The starting design was a 67-residue minibinder that laid its fourth strand along a strand of the target and rested its helix against a target helix. The target was an archaeal uroporphyrinogen decarboxylase (URO-D) domain-containing protein, possibly just one domain of it.

Target sequence: MTSRGGVGVLHICGNVQKILKEMAEVGFDALSIEEKVDVAAAKAVIGPRPALVGNISAAKTLFLGKPEQVREEAKRAIAAGINVLAPGCGIAPRTPLENIRALVDAST

Starting binder: GSHYRGRRYQSKHISARIEPEPDPRTGREIFVVYLRRRAPSGQPVLIELTAPTPAEAERQFRVLTRQ

A model of the two together, with the target as the first chain:
């Protein structure tokens, strides 16, 4: 569990699809989720609150992938209802800068 | 001594900053890059990245804010 600027954010690694409603009922302002979580299904279960943070694969996509894979995954996450684009669980040092740029490009 | 205090950038389309924050898992200092980008539809896009050092955070920041 983390707190950022007075905002309660819960992060749980792994596929937490089954317990999303219970996590949301605790009262956190945001939930940080991994790439394994189906964003659209999660949003349908929890509604407009808490905000969803994630769910871009840090290793497979951001570190090892190519810019077009990053853009595609990011656009899908946004369309599915992600509120804050972020790596799902930890970012590798030296993630290619072109892949970091692709996150911004996905928002256009 | 001195220490990294973060960084901010503001333009018509982008608001970005770097904040030094404790890593909630380890307690070590990490650097979080926050970006808010205005989309053509008017709906904002929010991005958060972390880095282990100020130098890496600055590299990410420059790429995210480059026109």
């Amino acid at each position: 569990m983390t707190s950022r600027g007075g905002v309660g954010v819960l992060h749980i690694c792994g596929n937490v699809q089954k317990i999303l409603k219970e996590m949301a009922e605790v009262g956190f302002d945001a939930l940080s989720i991994e790439e394994k979580v189906d964003v659209a299904a999660a949003k349908a279960v929890i509604g407009p609150r808490p905000a969803l943070v994630g769910n871009i694969s840090a290793a497979k996509t951001l570190f090892l992938g190519k810019p077009e894979q990053v853009r595609e995954e990011a656009k899908r996450a946004i369309a599915a209802g992600i509120n804050v684009l972020a790596p799902g669980c930890g970012i590798a040092p030296r993630t290619p800068l072109e892949n970091i740029r692709a996150l911004v490009d996905a928002s256009t | 001594g001195s220490h990294y205090r973060g960084r901010r950038y503001q333009s018509k389309h982008i608001s970005a900053r770097i904040e030094p924050e404790p890593d909630p898992r380890t307690g070590r200092e990490i650097f979080v890059v926050y970006l808010r980008r205005r989309a053509p539809s008017g709906q904002p896009v929010l991005i958060e990245l972390t880095a282990p050092t100020p130098a890496e955070a600055e590299r990410q920041f420059r790429v995210l804010t480059r026109q």

Binder Leu46 and Glu48 formed backbone hydrogen bonds with target Leu85, and Glu48 also made a salt bridge with target Arg4. Binder Ile47, Leu49, Val63 and Leu64 covered a hydrophobic surface that included target Ile91, Leu97, Ile100, Leu103 and Val104. Each later design made one swap in the incumbent, the best design up to that point. All structures and changes in binding described here were computed by a model, and none was observed in an experiment.

## Design 1: position 64

Glutamate in place of Leu64 was expected to hurt binding. In the binder's helix, the leucine had packed against target Ile100 and Val104, whereas the variant could not be placed on the target with confidence. A charged carboxylate is costly to bury, so it probably suited this greasy surface poorly. The starting design remained the incumbent.

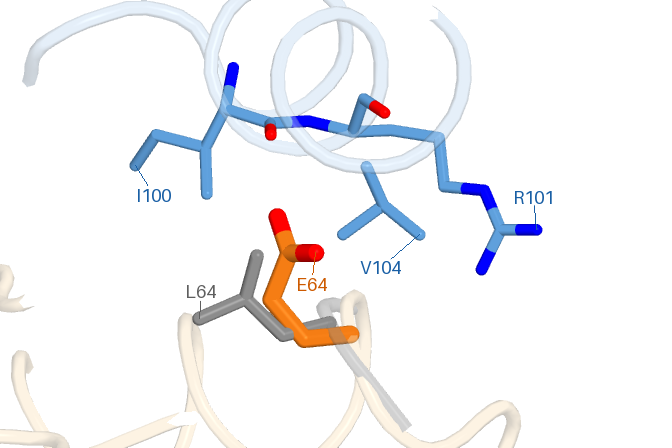
Glutamate (orange) in place of Leu64 (gray), laid onto the earlier pose, with target Ile100, Arg101 and Val104 (blue). Each close-up shows one of several predicted models, with close polar atoms joined by dashes; the text follows the consensus of the predictions, so the two can differ.

## Design 2: position 37

Asparagine in place of Arg37 was expected to help, and this design became the incumbent. From the binder's third strand, arginine had lain against target Val104 and Thr108. The shorter, neutral asparagine hydrogen-bonded to target Ser107 instead.

The pose also shifted. Binder Leu35 reached target Val104, while binder Gln43 packed against target Ile78 and hydrogen-bonded to the backbone of Asn83. Binder Ile47 and Glu48 lost their contacts with target Leu85, and binder Leu49 left target Pro87. The gain may therefore have reflected the new seating as much as the asparagine's own bond.

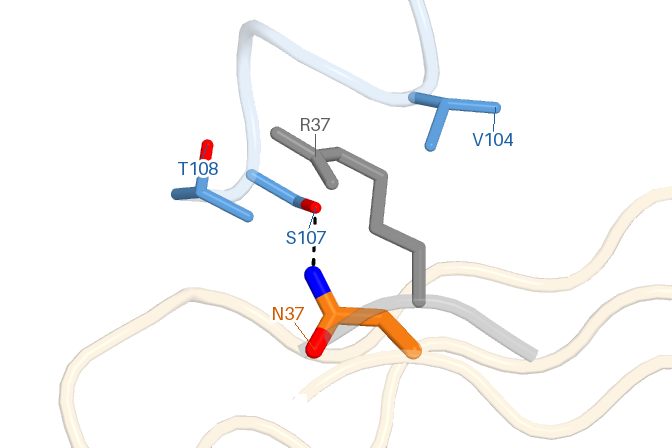
Asparagine in place of Arg37, with the old binder laid onto the new pose, beside target Val104, Ser107 and Thr108.

## Design 3: position 49

With histidine in place of Leu49, the model expected the swap to help. Leucine, on the fourth strand, had touched target Ile91 and Ile100. Histidine kept both and added Pro93 in a target loop. Flat rings often pack well against proline, which may explain the gain. The new incumbent carried Asn37 and His49.

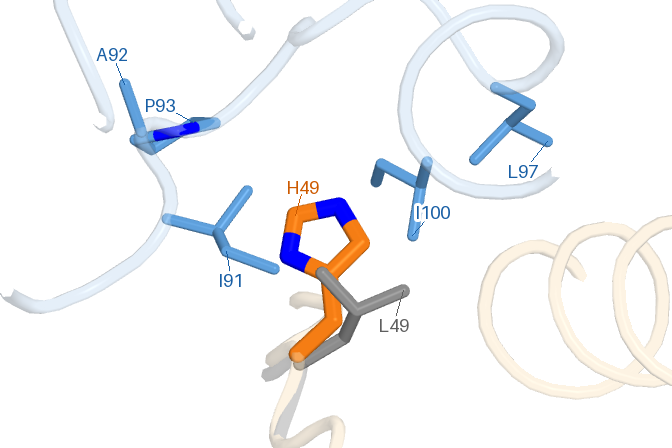
Histidine in place of Leu49, among target Ile91, Ala92, Pro93, Leu97 and Ile100.

## Design 4: position 64

Valine in place of Leu64 was expected to hurt badly. In the incumbent, the leucine packed against target Ile100 and Arg101, and its backbone hydrogen-bonded to Arg101. Valine retained only the hydrogen bond, and binder Ile47 lost touch with target Pro87. Being hydrophobic was apparently not enough without leucine's reach, and Leu64 stayed.

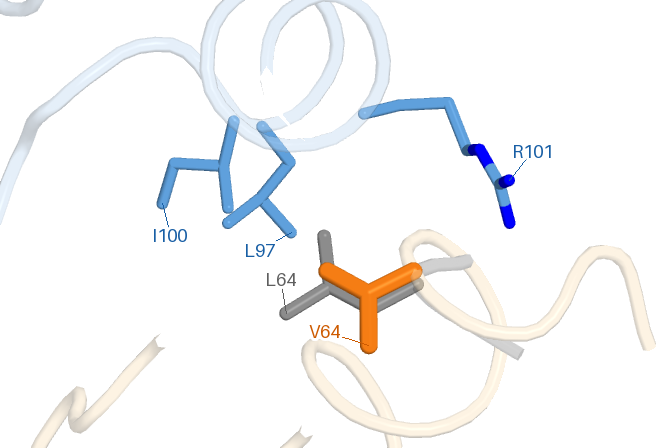
Valine in place of Leu64, near target Leu97, Ile100 and Arg101.

## Design 5: position 47

Phenylalanine in place of Ile47 was expected to hurt severely and was dropped. The isoleucine projected from the fourth strand into a patch formed by target Pro87, Ile100, Leu103 and Val104. With phenylalanine, no reliable arrangement of the complex emerged. The rigid ring may have been too bulky for a space that isoleucine fitted.

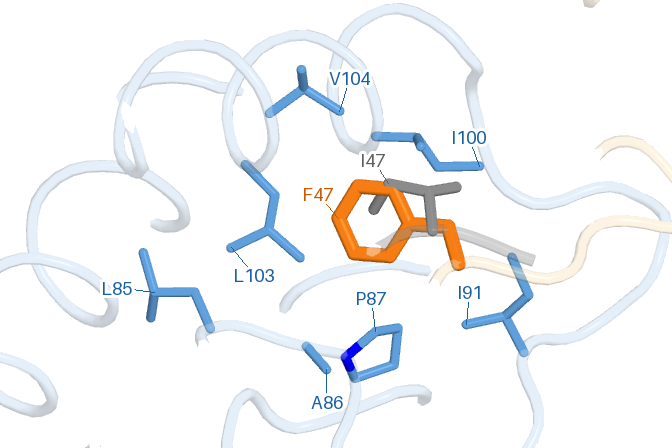
Phenylalanine in place of Ile47, with target Leu85, Ala86, Pro87, Ile91, Ile100, Leu103 and Val104.

## Design 6: position 64

Tyrosine in place of Leu64 was also expected to hurt a great deal. It kept the contact with target Ile100 and the backbone bond to Arg101, but traded packing on Arg101 for Leu97. Elsewhere, binder Gln43 lost its bond to target Asn83, and binder Ile47 came away from target Pro87. Accommodating the ring seemed to disturb the wider interface, and the incumbent stood.

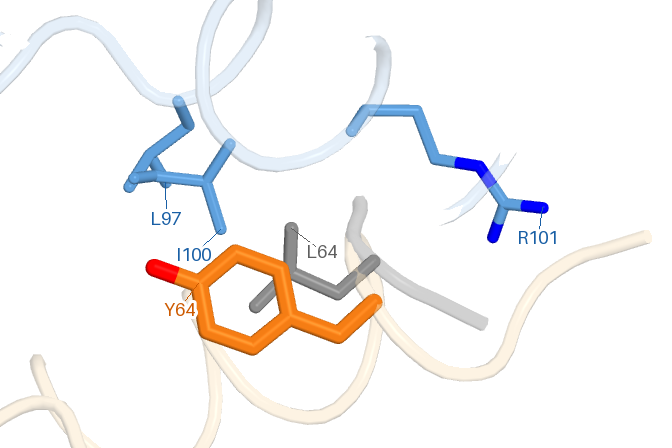
Tyrosine in place of Leu64, beside target Leu97, Ile100 and Arg101.

## Design 7: position 64

For tryptophan in place of Leu64, the expectation was that it would hurt heavily. Leucine's contacts with target Ile100 and Arg101 gave way to a complex the model could not settle. With charged, smaller and aromatic replacements all faring worse, the site appeared to need leucine's size and shape as well as its hydrophobicity. Leucine was kept.

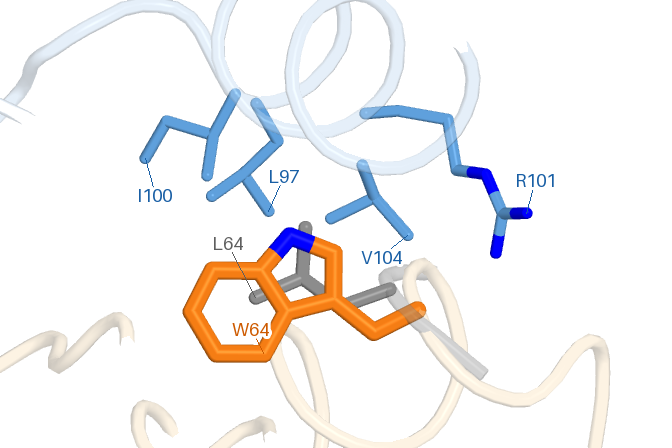
Tryptophan in place of Leu64, laid onto the earlier pose, with target Leu97, Ile100, Arg101 and Val104.

## Design 8: position 48

Tyrosine in place of Glu48 was expected to hurt sharply, so the incumbent was unchanged. This fourth-strand glutamate had formed a salt bridge with target Arg4, and the variant had no dependable binding position. Losing the charge pair was a plausible cause, although this swap could not separate that loss from the added bulk.

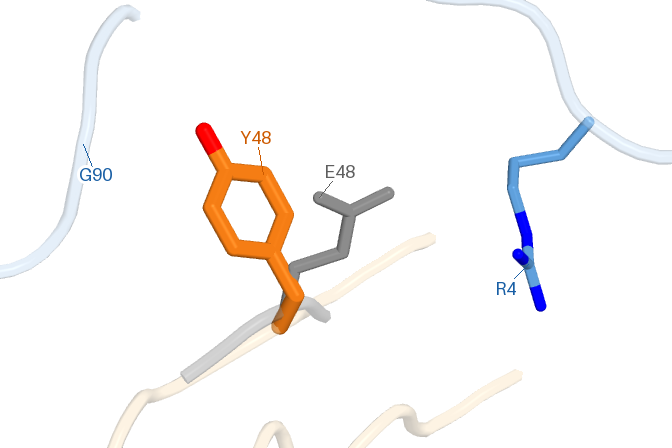
Tyrosine in place of Glu48, near target Arg4 and Gly90.

## Design 9: position 60

Isoleucine in place of Gln60 was expected to make little difference. Both residues packed against target Leu97 from the binder's helix. The more hydrophobic side chain found no new partner, which may be why it offered no advantage. The incumbent kept glutamine.

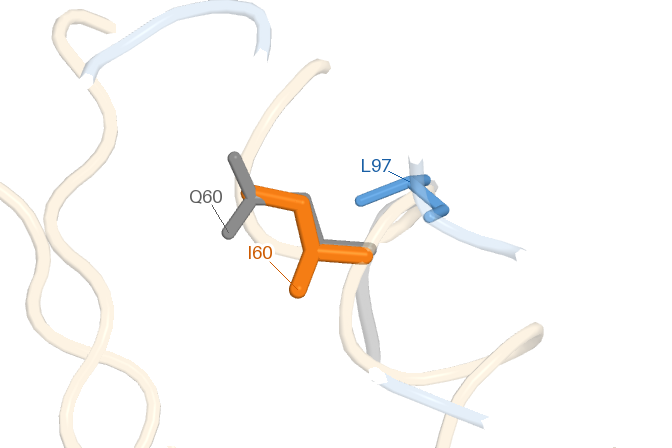
Isoleucine in place of Gln60, next to target Leu97.

## Design 10: position 45

Histidine in place of Val45 was expected to hurt greatly. Valine, on the fourth strand, had rested on target Leu85, but the histidine variant's placement was uncertain. A larger, polar ring probably fitted badly where a compact aliphatic side chain had sat. The swap was discarded.

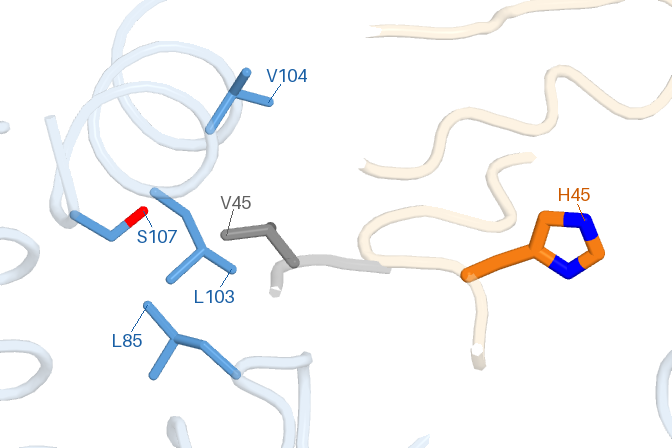
Histidine in place of Val45, laid onto the earlier pose, with target Leu85, Leu103, Val104 and Ser107.

## Design 11: position 59

Lysine in place of Arg59 left expected binding about the same. Arginine had only grazed target Leu97 from the binder's helix, whereas lysine packed against it. Both side chains are long and positively charged, and the closer contact apparently counted for little. Arg59 remained.

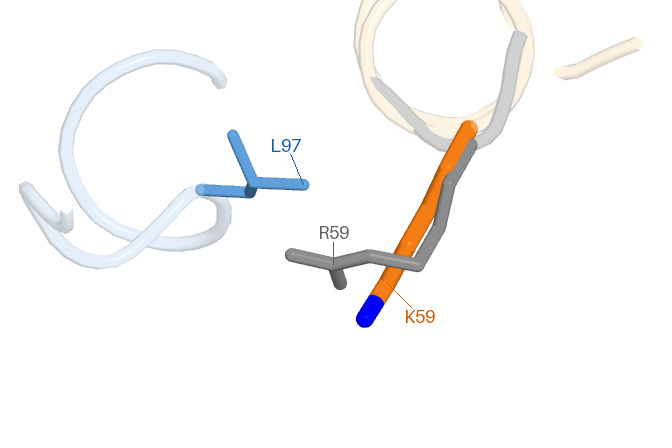
Lysine in place of Arg59, next to target Leu97.

## Design 12: position 43

Methionine in place of Gln43 was expected neither to help nor to hurt, and was not adopted. On the fourth strand, glutamine had packed against target Ile78, Leu85 and Ser107. Methionine extended that packing to Ile82, Asn83 and Val84 and added a backbone bond to Ser107, but gave up glutamine's hydrogen bond to the Asn83 backbone. The gains and the loss may have cancelled.

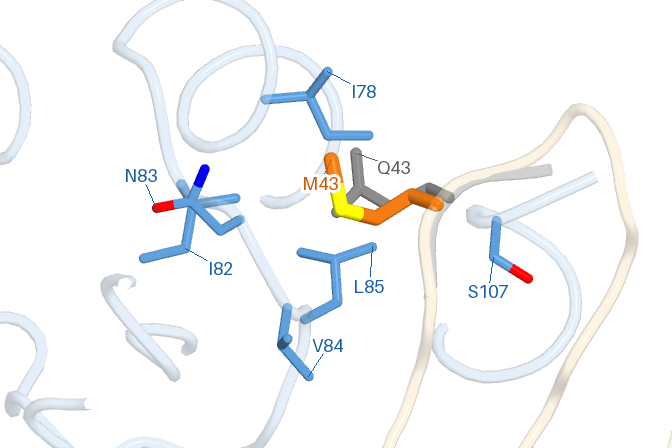
Methionine in place of Gln43, among target Ile78, Ile82, Asn83, Val84, Leu85 and Ser107.

## Design 13: position 44

Glutamate in place of Pro44 was expected to help, and it joined Asn37 and His49 in the incumbent. Both residues packed against target Val84 and made a backbone hydrogen bond with Leu85, so local contacts did not explain the gain. Nearby, binder Asn37 and Val45 gained packing on target Val104, as did binder Ala39 on target Ser107. Removing proline's backbone constraint may have let the third and fourth strands settle closer to the target.

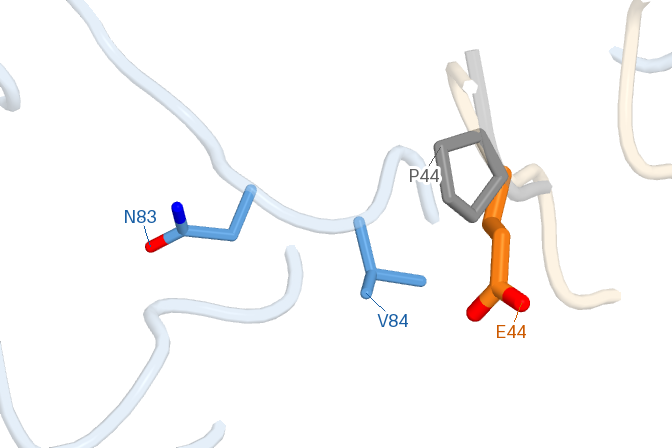
Glutamate in place of Pro44, beside target Asn83 and Val84.

## Design 14: position 39

Leucine in place of Ala39 was expected to hurt. The third-strand alanine had sat against target Ser107, while leucine merely brushed Ile78, Val104, Ala106 and Ser107. Binder Gln43 lost its contacts with target Asn83 and Ser107, and binder Glu44 left target Val84. The larger side chain may have propped this edge of the interface open. Alanine was retained.

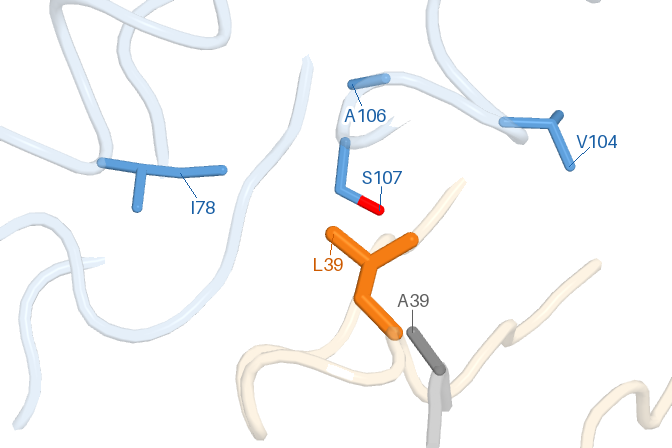
Leucine in place of Ala39, near target Ile78, Val104, Ala106 and Ser107.

## Design 15: position 45

With isoleucine in place of Val45, essentially no change was expected. Both packed against target Leu85, Leu103 and Val104, although binder Asn37 lost its packing on Val104 in the variant. Given the histidine result, the site seemed to tolerate slight growth provided the side chain stayed aliphatic. The incumbent kept valine.

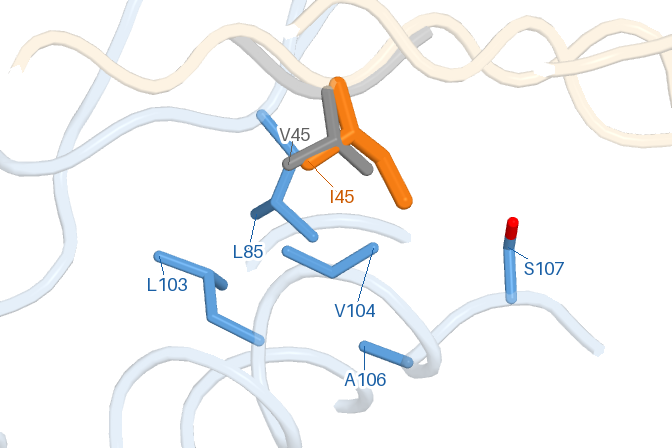
Isoleucine in place of Val45, with target Leu85, Leu103, Val104, Ala106 and Ser107.

## Design 16: position 47

Alanine in place of Ile47 was expected to hurt considerably. Isoleucine had covered target Ile100, Leu103 and Val104, and without it the model found no convincing way to seat the binder. A methyl group probably left the patch underfilled, just as phenylalanine may have overfilled it. Ile47 stayed.

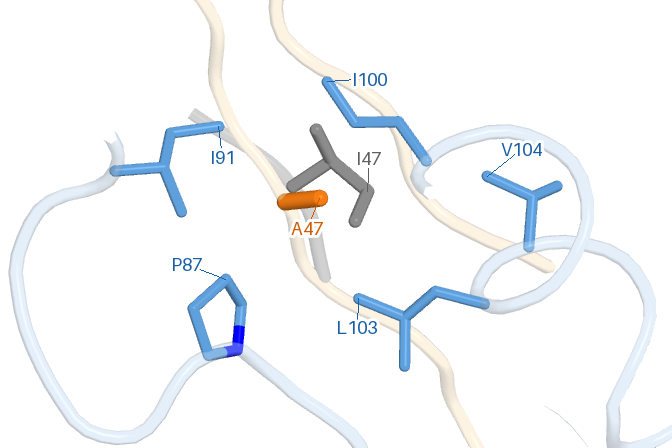
Alanine in place of Ile47, with target Pro87, Ile91, Ile100, Leu103 and Val104.

## Design 17: position 44

Isoleucine in place of Glu44 was expected to bind about as well as the incumbent, which kept its place. Packing on target Val84 and the backbone bond with Leu85 persisted. Binder Val63 and Arg66 gained backbone bonds to target Arg101, but Arg66 lost its packing there and its salt bridge with target Asp105, and binder His49 left target Pro93. Since such different side chains performed alike, the earlier gain probably came from removing proline rather than adding charge.

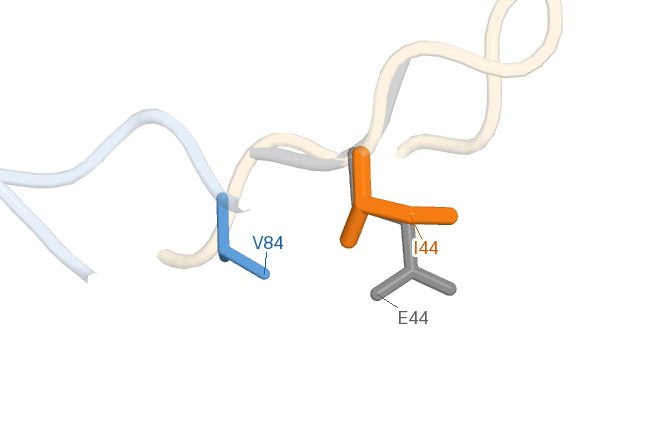
Isoleucine in place of Glu44, beside target Val84.

## What the target wanted

The best design overall was design 13, which carried Asn37, Glu44 and His49. It was expected to bind far better than the starting design, and its interface was predicted with confidence.

Final binder: GSHYRGRRYQSKHISARIEPEPDPRTGREIFVVYLRNRAPSGQEVLIEHTAPTPAEAERQFRVLTRQ

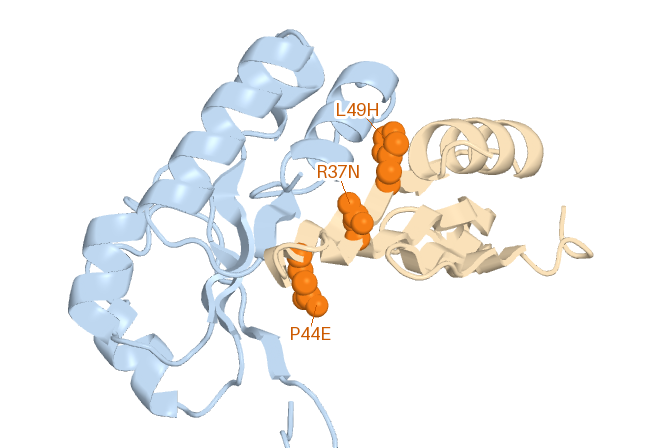
The whole final complex, with the target pale blue, the binder pale orange and the side chains that differ from the start as orange spheres.

The predictions favored a binder strand paired with target Leu85 through the backbones of positions 44 and 46, alongside closely fitted aliphatic side chains. Binder Ile47 covered target Ile100, Leu103 and Val104, and binder Leu64 met target Ile100 and Arg101. Valine or isoleucine served at position 45.

Around that core, the model favored asparagine at 37, which ended up hydrogen-bonded to the backbone of target Val104, and histidine at 49, against target Pro93. It also preferred a small residue at 39, glutamate over tyrosine at 48, and a residue other than proline at 44. Positions 43, 59 and 60 tolerated the replacements tried. The predictions argued against rings at 45, 47 and 64, smaller side chains at 47 and 64, negative charge at 64, and extra bulk at 39.